An arginine on a strand of the target, a DUF3016 domain-containing protein from Inhella, stood out at this site: it met the starting antibody Fv through both a salt bridge and nonpolar packing. Every structure and outcome described here was predicted, and none came from a binding measurement.

Target sequence: MNRSIQFALAAALSAVALQGHAAADAKVRVQFAGDLANYADLGEYADDRDDNVAALRAVFEGLGARLPAGYSLDVSVVDVNLAGELEWVRSASRRLRVMRDVGWPMIEMRYTLKSGDRVLREGQERVSDMGYLMSRPMAADFQRLAYEERMLQGWLKGLLASR

Starting heavy and light chains: VH: QVQLVQSGAEVKKPGSSVKVSCKASGYSFTDNDYHWVRQAPGQGLEWMGWINTSIDWTQYNEKFKGRVTITADKSTSTAYMELSSLRSEDTAVYYCARGLTAFDYWGQGTTVTVSS VL: DIQMTQSPSSLSASVGDRVTITCKASQNIYNSLAWYQQKPGKAPKSLISSASSLQSGVPSRFSGSGSGTDFTLTISSLQPEDFATYFCQQTKRLPDTFGQGTKVEIK

That arginine was R118. Numbering runs sequentially along each chain rather than by an antibody scheme. Binder residues are marked heavy or light, and unmarked residues belong to the target. Each round modified the incumbent, the best design up to that point, and was judged against it.

Round 1 made heavy Q59L/L100Q, where the glutamine had grazed L120 and the leucine had rested on G70. As modeled, the pair appeared to enhance binding, and it became the incumbent. Heavy Q100 hydrogen-bonded to S115 and the A69 backbone, and through its own backbone to R118, while heavy L59 only brushed L120 and R121. Heavy W57 also reached A161, heavy T58 bonded to S162, and the heavy T101 backbone bonded to R118. Glutamine plausibly suited its polar neighbors, though neither replacement was tested alone.

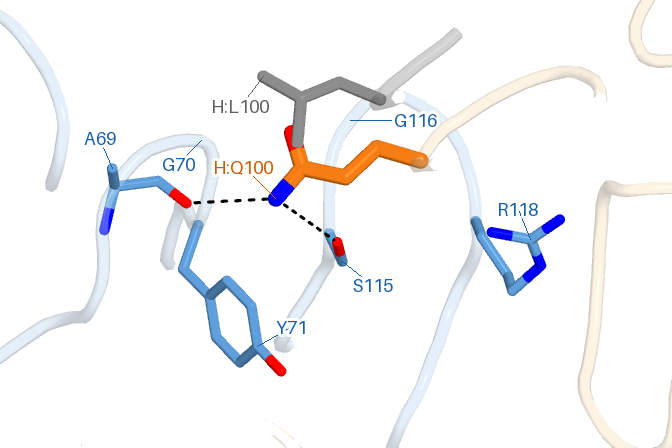
Heavy L100Q near A69, S115 and R118, with the old side chain gray, the new one orange and target residues blue. The close-ups each come from a single predicted structure, whose polar contacts are dashed; a bond that most other predictions lack is treated as absent in the text.

Round 2 combined heavy Q100Y, at that hydrogen-bonding glutamine, with light K92R, where the backbone had paired with that of V119. The binding outlook was likely negative, and the incumbent stayed. No reliable pose emerged. Tyrosine may have been too bulky for the glutamine's niche, but the light replacement could also have contributed.

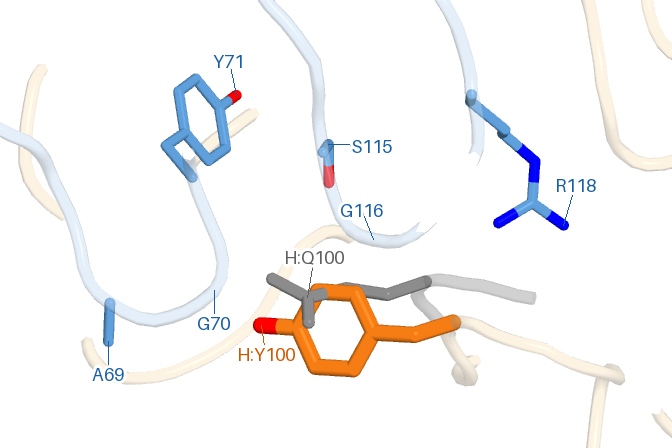
Heavy Q100Y beside target A69, S115 and R118.

Round 3 tried heavy F103M and light S32I, whose original residues had skimmed R118 and D117, respectively. The model said the interface remained about as strong, so neither was kept. Light I32 settled against D117 and light T91 against R118, but heavy M103 made no lasting contact and heavy T101 lost its bond to R118. Gains and losses may have canceled.

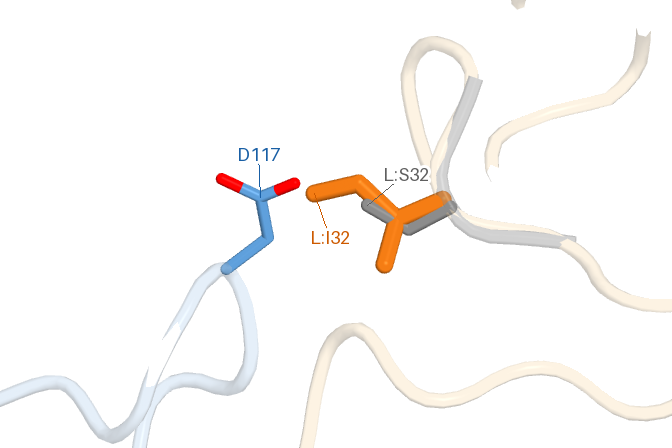
Light S32I beside target D117.

Round 4 made heavy N52L/S54D. The asparagine had lain against P68 and Y71, hydrogen-bonding to the latter, and the serine had grazed P68. With these replacements, the binder's predicted hold loosened sharply, and they were dropped. The complex had no dependable pose. Losing a compact polar group and placing a charge beside proline were both possible causes.

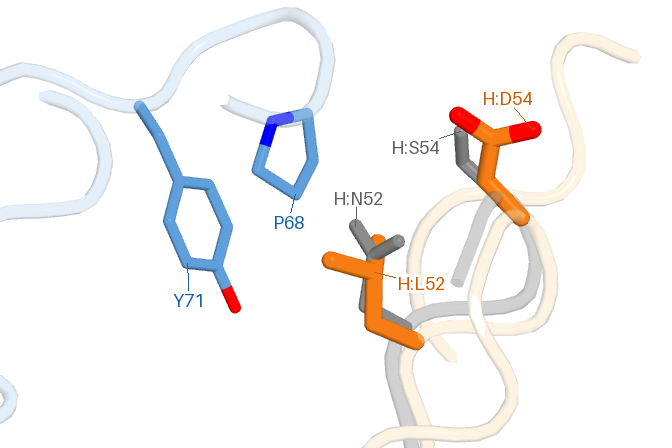
Heavy N52L/S54D near target P68 and Y71.

Round 5 joined heavy D33R to light K92F/R93L. Heavy D33 had hydrogen-bonded to Y71 and S115, light K92 had paired backbones with V119, and light R93 had touched V119 and salt-bridged E122. The modeled variant appeared to impair binding severely and was discarded. It could not be placed with confidence, perhaps because a long cation could not reproduce the short aspartate's bonds.

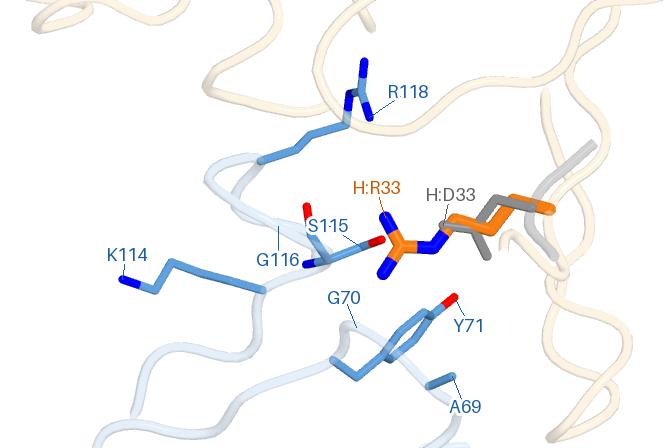
Heavy D33R, laid onto the incumbent's pose, near target Y71, S115 and R118.

Round 6 paired heavy D33N, at the partner of Y71 and S115, with light D96W, at the aspartate that salt-bridged R118. The predicted outlook was strongly negative, leaving the incumbent in place. No trustworthy geometry resulted. Removing the countercharge to R118 was a likely cost, although even the conservative heavy replacement could have mattered.

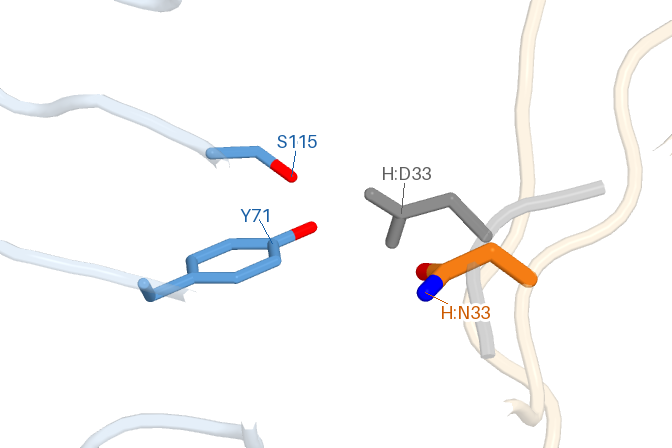
Heavy D33N, overlaid on the incumbent's pose, beside target Y71 and S115.

Round 7 introduced heavy W57F and light T91V. The tryptophan had spread across Y71, L113, L120, R121 and L160 through S162, bonding to the L160 and A161 backbones; the threonine had skimmed D117 and R118. The model said the pair strengthened the interface, and both were carried forward. Heavy F57 kept Y71, L113 and L160, heavy L59 closed onto L120, and light V91 leaned on R118, while heavy T101 lost its bond there. The smaller ring may have fitted the hydrophobic patch while leaving its neighbor room, but its contribution was not isolated.

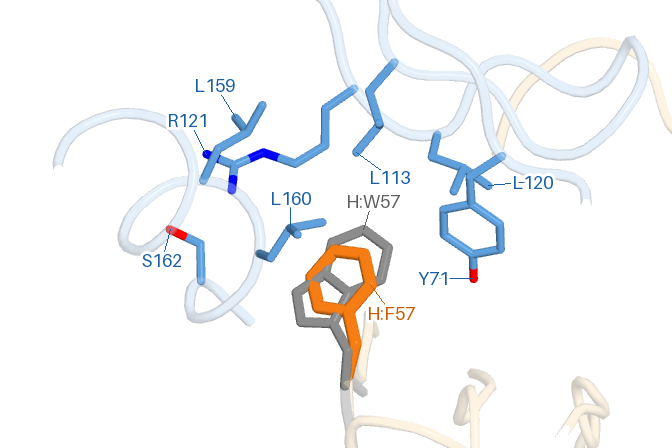
Heavy W57F among target Y71, L113, L120 and L160.

Round 8 made heavy Q100L/F103E. The glutamine had bonded to S115 and R118, and the phenylalanine had just reached R118. The computed hold became far looser, and the incumbent stood. No convincing pose was found. Because the starting design had accommodated heavy L100, suspicion fell on the glutamate, which may have disturbed packing within the antibody.

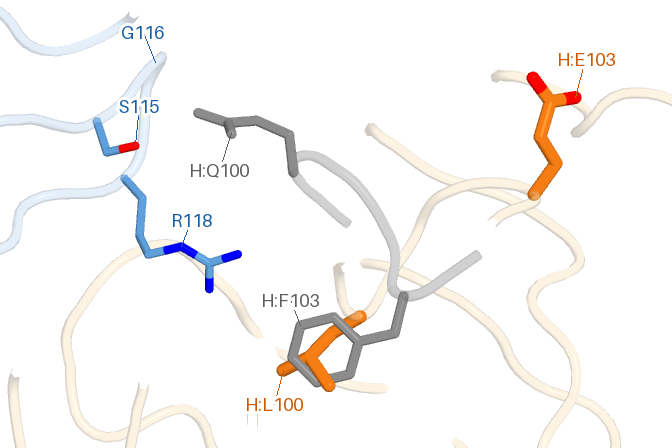
Heavy Q100L/F103E, laid onto the incumbent's pose, near target S115, G116 and R118.

Round 9 tested heavy I55V, where isoleucine had contacted P68 and L160, with light D96Y, at the salt bridge to R118. What was modeled here appeared to impair binding greatly and was set aside. Its pose was uncertain. Valine trimmed only one carbon, so exchanging the acid for a ring seemed the likelier cause.

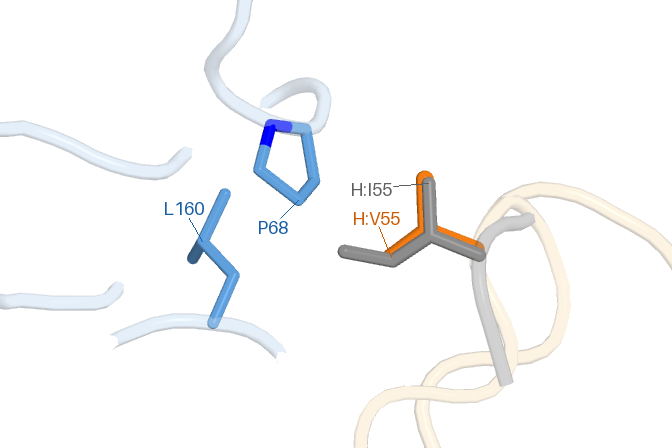
Heavy I55V beside target P68 and L160.

Round 10 brought heavy W50I and light S32N/L33V. The tryptophan had pressed against Y71 and L120, the serine had grazed D117, and the leucine had lacked any stable target contact. The predicted outlook was strongly positive, and this became the incumbent. Heavy I50 merely brushed L120, light N32 still grazed D117, and light V33 stayed out of contact. Heavy H35 now lay against R118, while light V91 eased off it. These contacts did not explain so large a gain; removing bulk may have let the surfaces settle together.

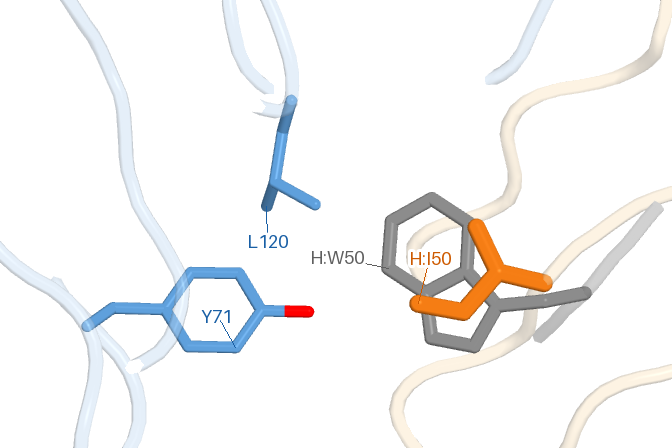
Heavy W50I near target Y71 and L120.

Round 11 restored two starting residues through heavy L59Q and light V91T. The leucine had covered L120 and R121, and the valine had skimmed R118. The model said binding was essentially intact, and the incumbent was retained. Heavy Q59 bonded to the L120 backbone and contacted R121, while light T91 stayed peripheral. Heavy F57 traded Y71 for L120, and heavy Q100 nestled against S115 and G116. Polar bonding apparently could substitute for some packing.

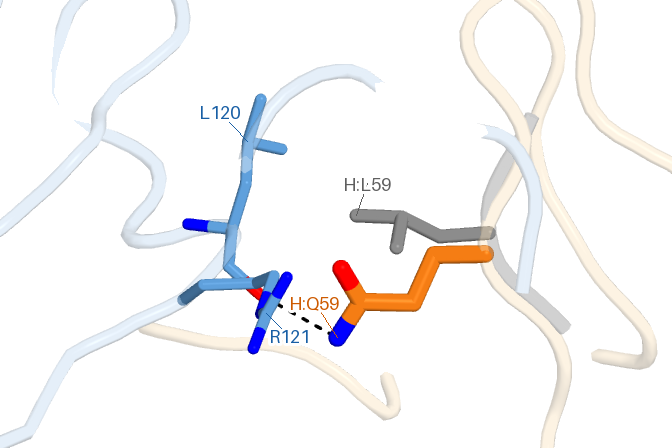
Heavy L59Q beside target L120 and R121.

Round 12 made light K92Y/D96P, at the backbone partner of V119 and the charge partner of R118. With this pair, the expected hold slackened greatly, and neither was adopted. No pose was well supported. A third replacement of light D96 had now accompanied a steep loss, implicating the salt bridge, though always alongside other changes.

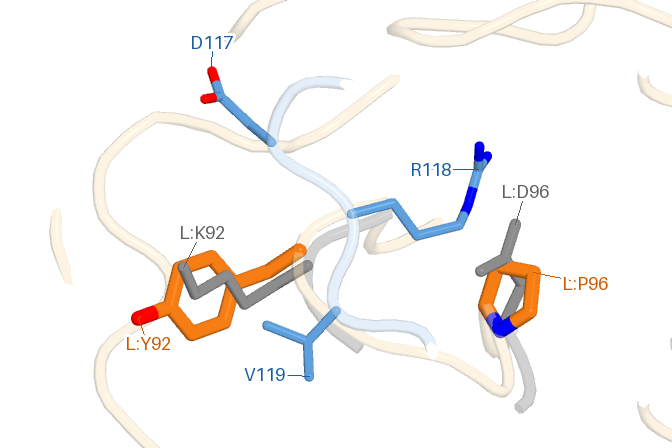
Light K92Y/D96P, overlaid on the incumbent's pose, near target D117, R118 and V119.

Round 13 tried light V91T/R93Y. The valine had grazed R118, and the arginine had touched V119 and salt-bridged E122. As modeled, binding appeared largely unaffected, so the incumbent remained. Light Y93 kept the V119 contact, and light T91 still grazed R118. Heavy Q100 gained packing with S115 and G116, and heavy T101 regained its R118 bond, while light L94 lost a backbone bond to V119. The E122 bridge thus seemed dispensable, or at least easy to offset.

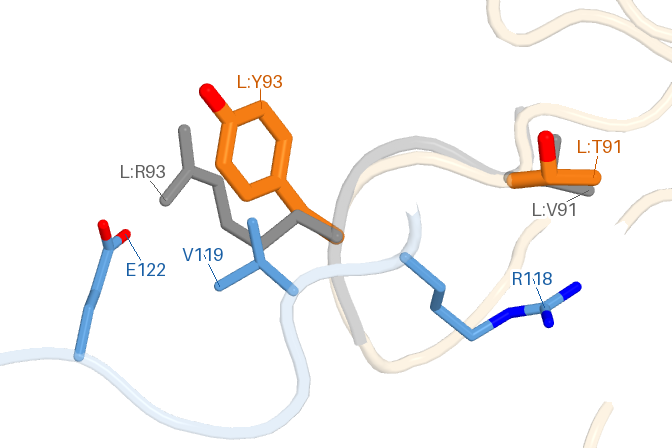
Light V91T/R93Y along target R118, V119 and E122.

Round 14 combined heavy F57K with light N32D/V91T. The ring had contacted Y71, L113, L160 and A161, while the light residues had skimmed D117 and R118. The computed outlook was very unfavorable, and the variant was dropped. Its placement was unreliable. Light V91T had been tolerated before, so lysine in a hydrophobic patch, or aspartate beside acidic D117, was the likelier problem.

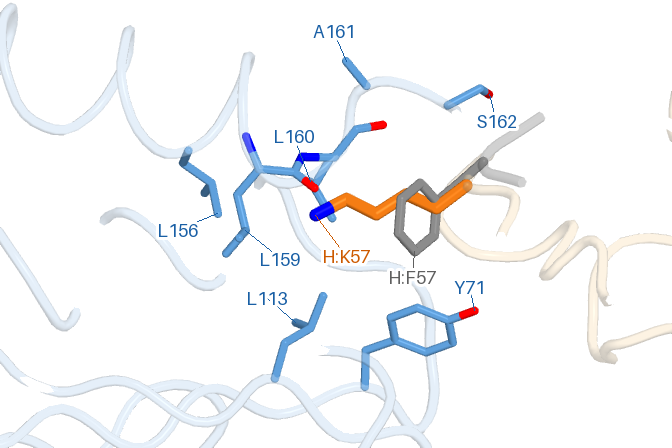
Heavy F57K, laid onto the incumbent's pose, among target Y71, L113, L160 and A161.

Round 15 made heavy N52R/L59F and light L94I. Heavy N52 had contacted P68 and Y71, and heavy L59 had covered L120 and R121. Light L94 had lain against R118 and L120 while pairing backbones with V119. The model said the trio weakened the interface greatly, so it was not kept. No clear pose survived. Crowding by the larger heavy residues, or branching near the light backbone, might have been responsible.

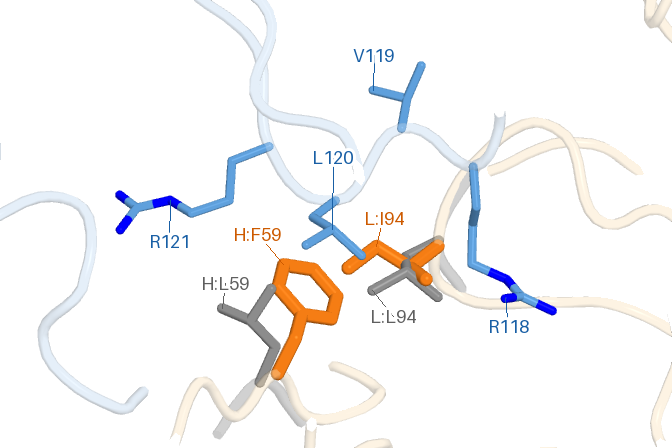
Light L94I and heavy L59F, overlaid on the incumbent's pose, along target R118 through R121.

Round 16 paired heavy N52L, at the contact with P68 and Y71, with light L94H, at the contact with R118 through L120. The predicted hold loosened drastically, and the incumbent stayed. Again the pose was unresolved. Both positions may have required a particular shape, but their effects could not be separated.

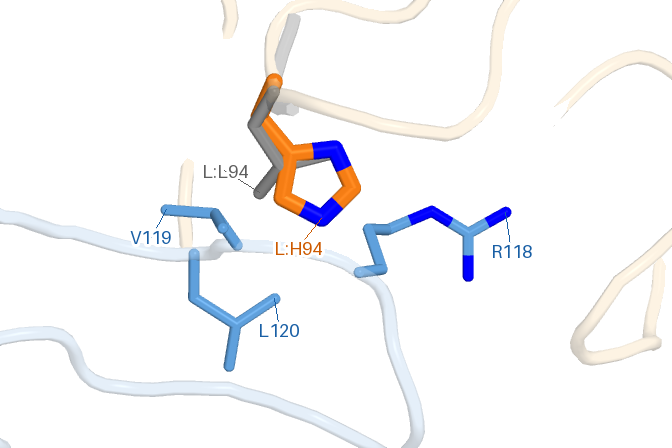
Light L94H, laid onto the incumbent's pose, near target R118, V119 and L120.

The best design overall came from round 10 and carried heavy W50I/W57F/Q59L/L100Q and light S32N/L33V/T91V. It was predicted to bind far better than the start, with a confidently modeled interface.

Final sequence: VH: QVQLVQSGAEVKKPGSSVKVSCKASGYSFTDNDYHWVRQAPGQGLEWMGIINTSIDFTLYNEKFKGRVTITADKSTSTAYMELSSLRSEDTAVYYCARGQTAFDYWGQGTTVTVSS VL: DIQMTQSPSSLSASVGDRVTITCKASQNIYNNVAWYQQKPGKAPKSLISSASSLQSGVPSRFSGSGSGTDFTLTISSLQPEDFATYFCQQVKRLPDTFGQGTKVEIK

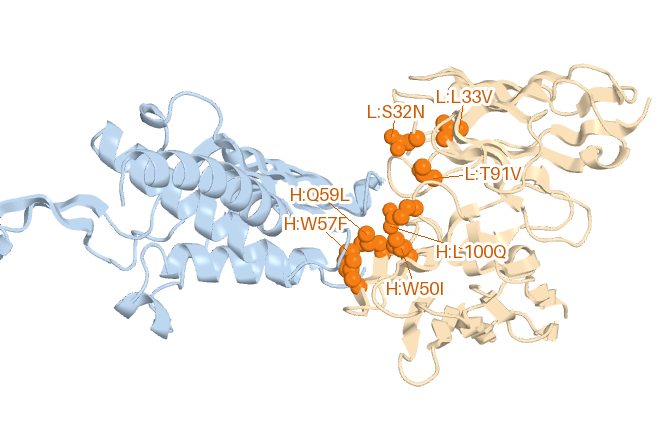
The final complex, with the target pale blue, the binder pale orange and side chains that differ from the start as orange spheres.

The predictions favored a binder that surrounded R118, with aspartate at light 96 for its charge and packing from light L94 and heavy H35, while the light 92 and 94 backbones paired with V119. Near S115 they favored hydrogen-bonding side chains, heavy D33 and Q100. The patch of P68, Y71, L113 and L160 suited compact heavy N52 and hydrophobic heavy I55 and F57, with heavy T58 and Y60 extending the interface to the target's C terminus. Side chains smaller than tryptophan at heavy 50 and 57 accompanied predicted gains, and heavy 59, light 91 and light 93 allowed some variety. Although replacements always came in groups, the predictions argued against losing the acid at light 96, replacing heavy D33, heavy N52 or light L94, and introducing charge at heavy 57 or 103.